Designing a minibinder against ribosomal protein bL25

The target is the large ribosomal subunit protein bL25 from unclassified Candidatus Hydrogenedentes: MQLVTLNAEVRETGRKTFTSRTRAADRIPAVVYGNAADAVAVAVDRKIIEKLLHTEGGIHAVVQLEFDNAPEYNSPALIKATQRDPIRDALLHVDFLRIRLDQRIQTEVAVVLTGRAKGVVEGGIIDHQIREVDIECLALDAPQHLEVDISHLGMGESVHVSDLKVAEGVTILTDANLAIASVHAPRVLKTAEEEAAEAAEAAEAEAAAEAEKEEDNE

The starting design is a minibinder of 66 residues: SREEERRLERQIREVEREIQRLLEELMSYEMKSDEWYDTEDQLYDAAIELADLMNQLRRVRERLAQ

The predicted pose of the binder on its target:
Amino acid sequence: MQLVTLNAEVRETGRKTFTSRTRAADRIPAVVYGNAADAVAVAVDRKIIEKLLHTEGGIHAVVQLEFDNAPEYNSPALIKATQRDPIRDALLHVDFLRIRLDQRIQTEVAVVLTGRAKGVVEGGIIDHQIREVDIECLALDAPQHLEVDISHLGMGESVHVSDLKVAEGVTILTDANLAIASVHAPRVLKTAEEEAAEAAEAAEAEAAAEAEKEEDNE
Amino acid sequence: SREEERRLERQIREVEREIQRLLEELMSYEMKSDEWYDTEDQLYDAAIELADLMNQLRRVRERLAQ
Repeated sequence: MQLVTLNAEVRETGRKTFTSRTRAADRIPAVVYGNAADAVAVAVDRKIIEKLLHTEGGIHAVVQLEFDNAPEYNSPALIKATQRDPIRDALLHVDFLRIRLDQRIQTEVAVVLTGRAKGVVEGGIIDHQIREVDIECLALDAPQHLEVDISHLGMGESVHVSDLKVAEGVTILTDANLAIASVHAPRVLKTAEEEAAEAAEAAEAEAAAEAEKEEDNE
Repeated sequence: SREEERRLERQIREVEREIQRLLEELMSYEMKSDEWYDTEDQLYDAAIELADLMNQLRRVRERLAQ
């Protein structure tokens, strides 16, 4: 991740000229809190935040907050939460969480499978049991996702959290013994009787799911 | 003063709900209209109130930790 400087202006109660400046500059409201310092309401530039969210590091984006008239509030921060108008695709509000760059944070990262399992080529079914893992690292070291190569997995084999490769400075918190993904044999060698029973059971489940969906299910 | 901590936590949730309501109202107005800007001003005021409550809560929690 890269640390981008974001200029912000502290909003104070009763300042009418602030409102006029905010309208001209296309800024949005935000709150900055955390790191045992006072929370402040601020205005930030919409376009800079939009750019940060569209680049790699969206959910892990780190900014250096800079305040022209209050440099004592300057701090690195995470984008903690955003609110967006889905129709206009416009950012409306942002929360920032102050951090220390020398502080380790805990976050979830996605696990992406790479390659094609040998067992799947042979007709097996991949079961992706864990899609996210918890990690601890410095804020700037957080990867967007972790990859695991499953090309070697044969029928009945699994990859585990211990098989994940992480960069120096990243610690996986999720139990290393848990399976991320496994290859299972399909029931393609079932007898006709077994297939008929399974089809009947599936039809019952589909009928039940359709009934629930019509009422309040999902 | 655990009662004060719980009171502030409730007030923060109420202001957070108000912020969500103001965001929904903001979406209903034409961007940069008078109504849109008036709603945005209310959102800034709600953000200021939220910050003040967070500061009060942090001070209460510091006293309880002593």

The site consists largely of the target's strands and nearby loops, which the binder meets with two helices joined by a loop. The first helix lies against target Q83, D85, P86, L92 and H93, and the connecting loop meets target R88. The second helix runs from target R23, past P29 and R11, to Y33, D38 and A39. None of these binders has been made or assayed, so every structure and outcome is computed.

1. Suppose the starting design acquires the replacement L23V: which way does binding move? Prediction: probably nowhere. In the first helix, binder L23 rests against target Q83, L92 and H93. The shorter valine still reaches Q83 and L92, while binder I19 takes over the contact with H93. That handover may explain why trimming the side chain costs so little. The starting design remains the best design so far.

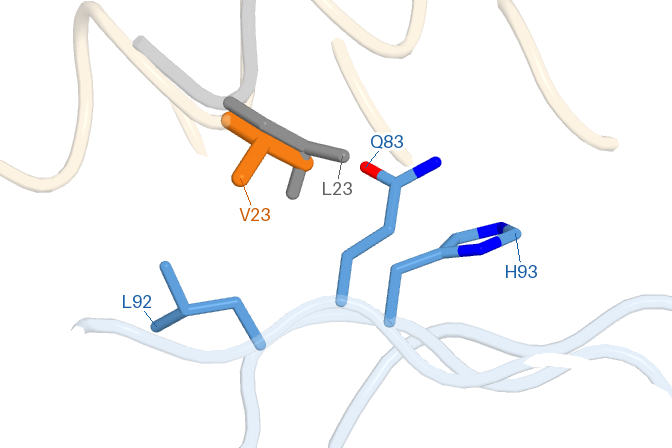
Binder replacement L23V is shown near target Q83, L92 and H93, with the old side chain in gray, the new one in orange and the target's residues in blue. Throughout, dashed lines are the polar contacts of just the one model drawn; the text follows the consensus of the predictions, so the two can differ.

2. What binding outcome should we expect from L23S, relative to the starting design? Prediction: likely comparable. Small, polar serine only grazes target Q83 and L92, and binder I19 again picks up target H93. The full hydrophobic bulk of leucine therefore seems dispensable here. The replacement is not kept.

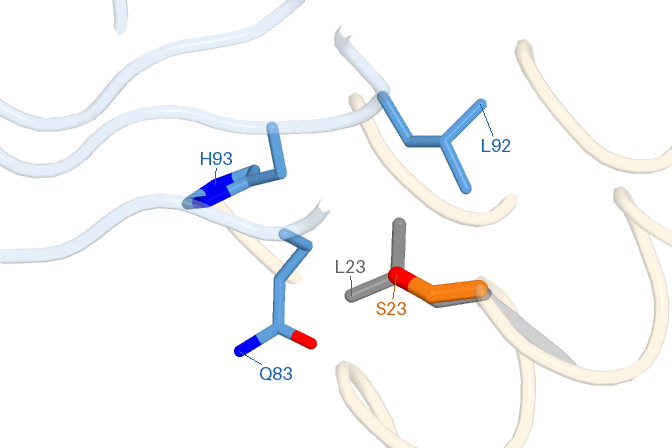
Binder replacement L23S is shown beside target Q83, L92 and H93.

3. Are E30R and Y44F together likely to hurt the interaction with the target? Prediction: yes, they likely do. Binder loop position 30 only brushes target R88, whichever charge it carries. In the second helix, removing the hydroxyl of Y44 leaves a ring that still meets target R11, I28, P29 and A43, but no longer F18 or T22. Binder L23 also loses target H93. The ring's reduced reach is a plausible cause, though this step cannot separate the two replacements. Both are dropped.

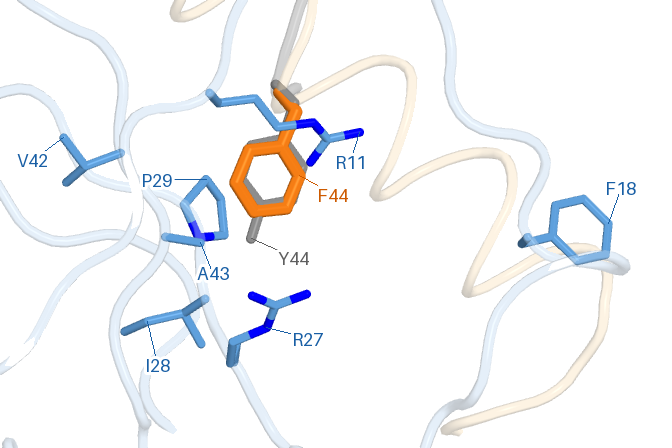
Binder replacement Y44F is shown among target residues including R11, F18, I28, P29 and A43.

4. True or false: the variant with E16R and S28T binds less tightly than the best design so far? Prediction: false; it binds more tightly. Neither of these first-helix positions has a lasting contact with the target beforehand. Afterward, binder R16 forms a salt bridge with target D95, T28 stays unengaged, and binder L43 loses target P29. Putting a long, positive side chain in place of a negative one near an aspartate is the likeliest explanation, although E16R is not tried alone. Both replacements carry forward.

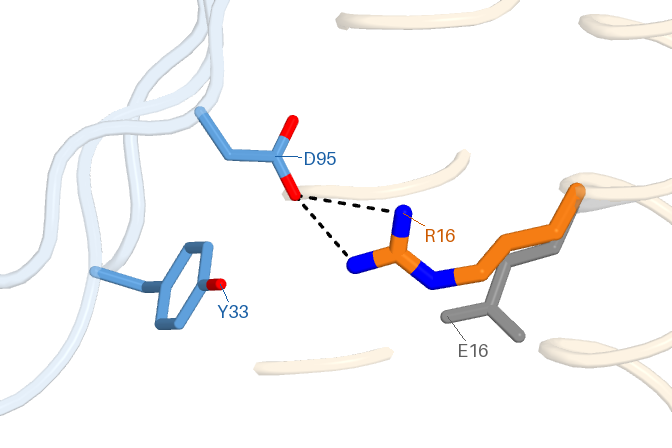
Binder replacement E16R is shown with target Y33 and D95.

5. Does M54F reduce the binder's affinity for the target? Prediction: yes, affinity seems to decrease. Binder M54, in the second helix, lies against target Y33 and A39. Phenylalanine keeps both and adds target V31, so the contacts alone do not explain the decline. Flexible methionine may simply fit this surface more comfortably than a rigid ring. M54 stays.

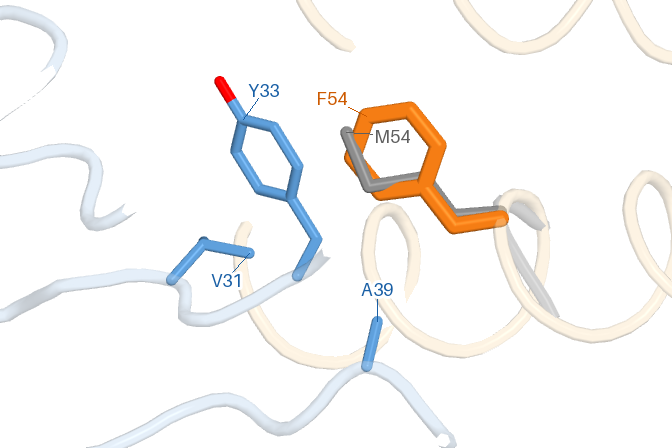
Binder replacement M54F is shown near target V31, Y33 and A39.

6. If the best design so far acquires M27Q and Y29W, which way does binding move? Prediction: most likely far downward. At the end of the first helix, glutamine keeps methionine's contacts with target D85 and L92, but this position's backbone hydrogen bond to target R88 disappears. In the binder's loop, W29 retains the backbone bond that Y29 makes to R88. The lost bond, a polar amide against leucine, or the bulk of tryptophan could each contribute. Neither replacement is kept.

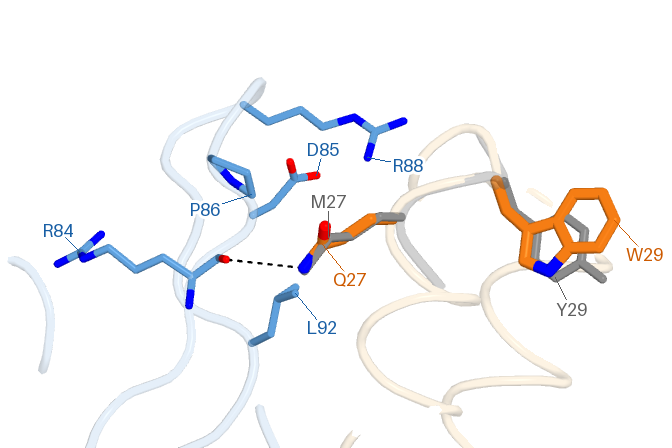
Binder replacements M27Q and Y29W are shown with target R84, D85, P86, R88 and L92.

7. What outcome should we expect from L23V, now that the best design so far contains R16 and T28? Prediction: binding is likely improved. As in step 1, valine keeps target Q83 and L92 and leaves H93 to binder I19. This time, binder E40 and L43 also settle against target P29. The smaller side chain may let the second helix seat better in this background, a reminder that a replacement's effect can depend on the rest of the sequence. V23 carries forward.

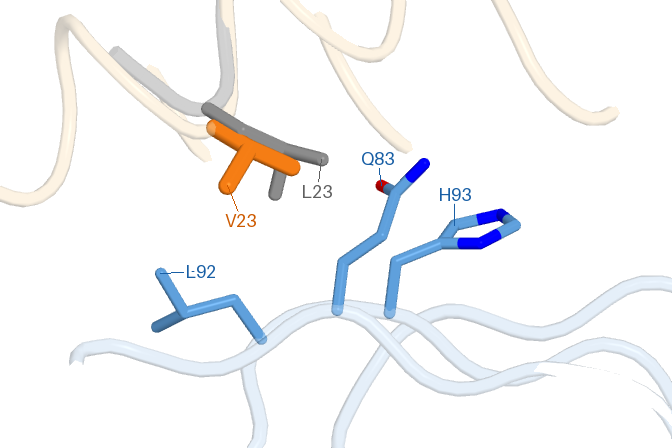
Binder replacement L23V is shown against target Q83, L92 and H93.

8. Is L26A likely to hurt the interaction? Prediction: no, it probably stays about the same. Binder L26, in the first helix, leans on target L92. Alanine gives up that contact and makes a backbone hydrogen bond to target R88, while binder M31 gains target A90. Binder M27, E40 and L43 lose touch with target L92, P29 and H93, respectively. The gains and losses appear to cancel, and L26 stays.

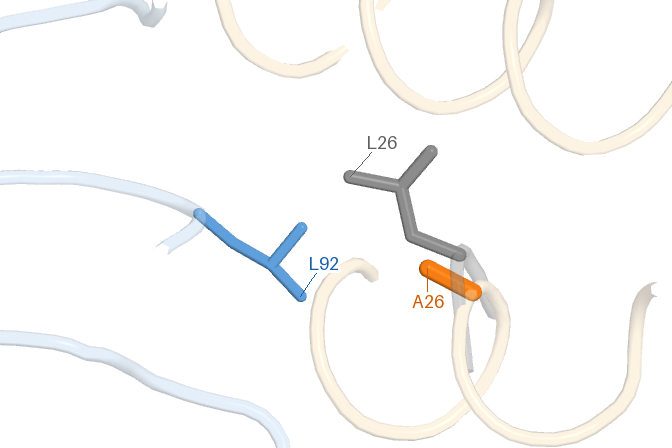
Binder replacement L26A is shown next to target L92.

9. True or false: the variant with E30S and L43Y binds less tightly than the best design so far? Prediction: true, and by a large margin. Binder position 30 still only skims target R88. In the second helix, tyrosine keeps leucine's contacts with target P29 and H93 and adds hydrogen bonds to H93 and the backbone of target L92. However, binder M31, E40 and Y44 part from target R88, P29 and I28, respectively. The larger ring may win its bonds at the expense of the surrounding fit, though a cost from E30S cannot be excluded. Both are discarded.

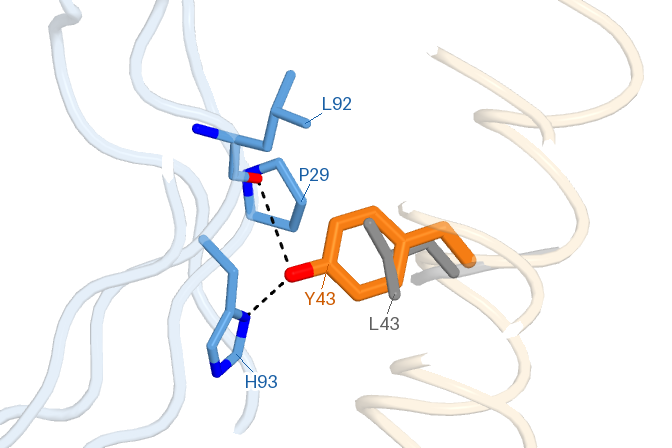
Binder replacement L43Y is shown with target P29, L92 and H93.

10. Does I48T reduce affinity for the target? Prediction: no, affinity seems steady. Binder I48, midway along the second helix, touches target R11, T13 and A41. Threonine keeps T13, loses A41 and forms a hydrogen bond to R11. That arginine also gains a backbone hydrogen bond from binder Y44 and a salt bridge with binder D45. Polar interactions seem to make up for the lost hydrophobic contact without surpassing it, and I48 stays.

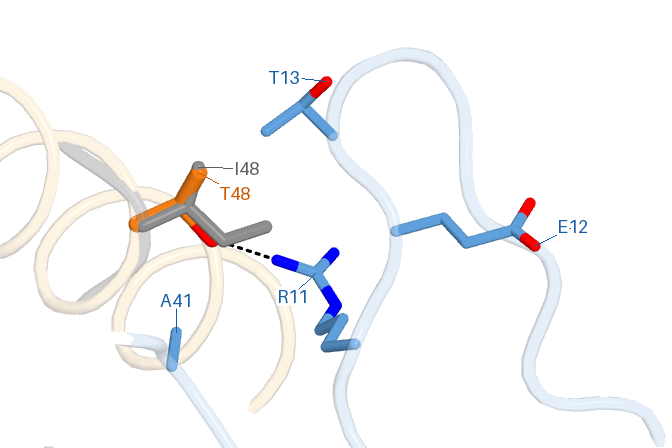
Binder replacement I48T is shown near target R11, E12, T13 and A41.

11. Suppose the best design so far acquires A47L: which way does binding move? Prediction: upward, most likely. Binder A47, in the second helix, scarcely reaches target A30, V31, A41 and H93. Leucine sits firmly against target P29, A30, V31 and H93, apparently filling spare room over a largely nonpolar patch. Elsewhere, binder M31 gains target A90, binder I19 and L43 give up H93, and binder Y44 loses target I28. The closer fit seems to outweigh those losses, and L47 carries forward.

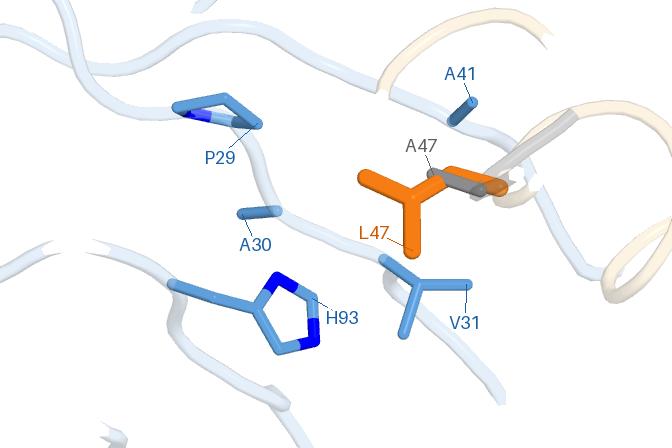
Binder replacement A47L is shown among target P29, A30, V31, A41 and H93.

12. What outcome should we expect from Y44Q, relative to the best design so far? Prediction: binding is likely to be severely impaired. Binder Y44 spans target R11, P29 and A43, whereas glutamine holds only R11. Binder E40 also loses P29, binder Y37 trades target R23 for R21 and A24, and binder I48 gains target T13. A narrow polar amide seems unable to stand in for the broad face of an aromatic ring. Y44 stays.

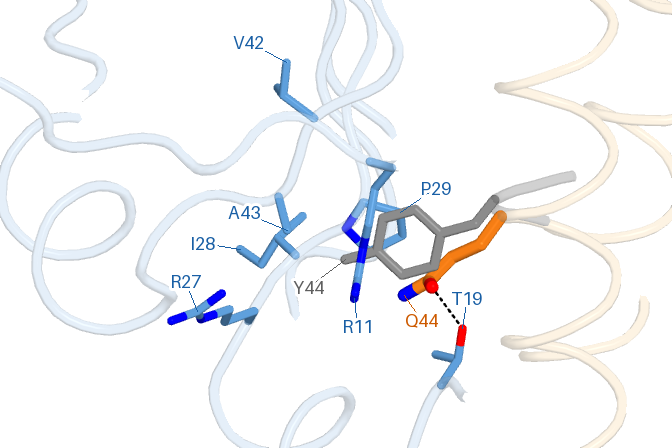
Binder replacement Y44Q is shown with target residues including R11, I28, P29 and A43.

13. Is A51H likely to hurt the interaction? Prediction: yes, it likely hurts a great deal. Binder A51 tucks its methyl group from the second helix against target A39 and V40. The histidine variant cannot be placed reliably on the target, so its contacts are unknown. A reasonable inference is that the helix passes too close to the target here to admit a ring. A51 stays.

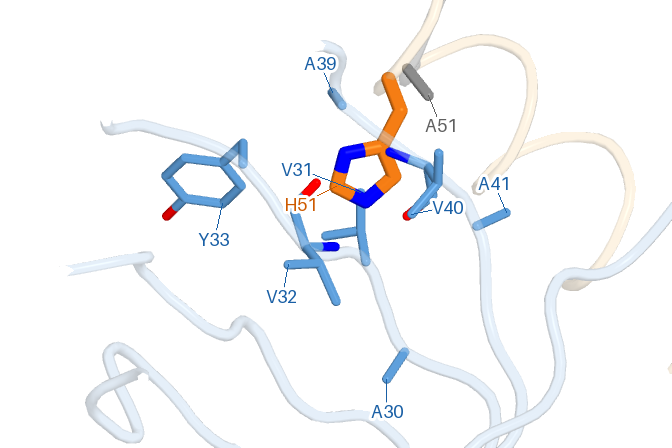
Binder replacement A51H is shown with the variant laid onto the earlier design's pose, near target V31, Y33, A39, V40 and A41.

14. True or false: the R58L variant binds less tightly than the best design so far? Prediction: true; it binds far less tightly. Late in the second helix, binder R58 touches target A36 and forms a salt bridge with target D38. Leucine cannot pair with that charge and meets target Y33 instead, as the binder shifts. Binder Y44 gains target A41, and binder A51 gains target V31 and Y33. On the first helix, however, Q20 loses its hydrogen bond to target Q83, V23 leaves the same residue, and M27 leaves target D85. The salt bridge may thus help align the whole binder. R58 stays.

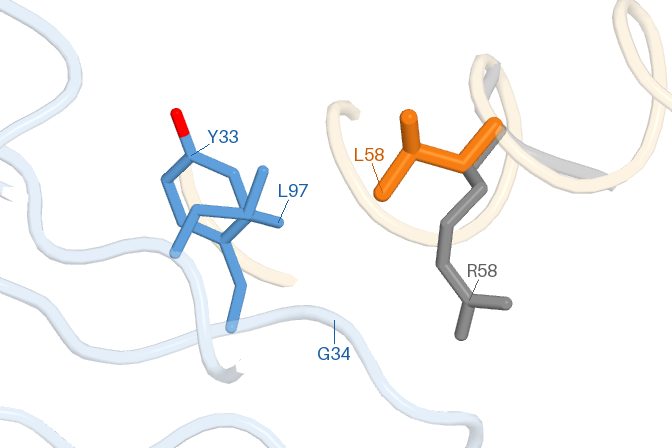
Binder replacement R58L is shown with the old binder laid onto the variant's pose, beside target Y33, G34 and L97.

15. Do D45H and R58I together reduce affinity for the target? Prediction: yes, affinity seems to decrease. Binder position 45, in the second helix, makes no lasting target contact with either side chain. Isoleucine at 58, like leucine, exchanges target A36 and the D38 salt bridge for target Y33, and the binder sits differently. The resemblance to step 14 points to the missing arginine, although the share due to D45H is unknown. Neither replacement is kept.

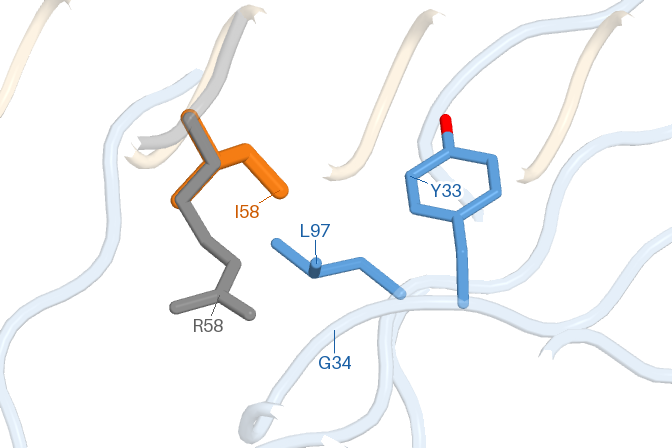
Binder replacement R58I is shown with the old binder laid onto the variant's pose, near target Y33, G34 and L97.

The best design overall comes from step 11 and carries E16R, L23V, S28T and A47L. It is predicted to bind far better than the starting design, and its interface is modelled with confidence.

Its sequence is: SREEERRLERQIREVRREIQRLVEELMTYEMKSDEWYDTEDQLYDALIELADLMNQLRRVRERLAQ

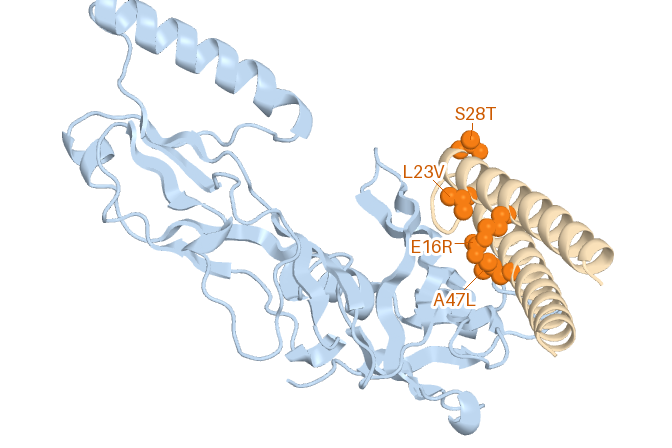
The whole final complex is shown with the target in pale blue, the binder in pale orange and the side chains that differ from the start as orange spheres.

What does this target want from a binder? The predictions favor a closely fitted, mostly nonpolar center. That means leucine at binder position 47 over target P29, A30, V31 and H93, and tyrosine at 44 across target R11, P29 and A43. Farther along, they favor a small alanine at 51 and a flexible methionine at 54. Binder position 23 tolerates smaller side chains, with valine preferred once R16 and T28 are present, while 26 accepts alanine and 48 accepts threonine.

Around that center, the predictions favor arginines at binder positions 58 and 16, paired with target D38 and D95, respectively. They also favor keeping binder M27 against target D85, P86 and L92, binder L43 against target P29, and the backbone hydrogen bonds to target R88, although the evidence for positions 16, 27 and 43 comes only from paired replacements. They argue against a branched hydrophobic residue at 58, glutamine at 44, and rings at 51, 54 and possibly 43. In these models, an added contact is no guarantee of tighter binding, so each should be weighed against what the rest of the interface gives up.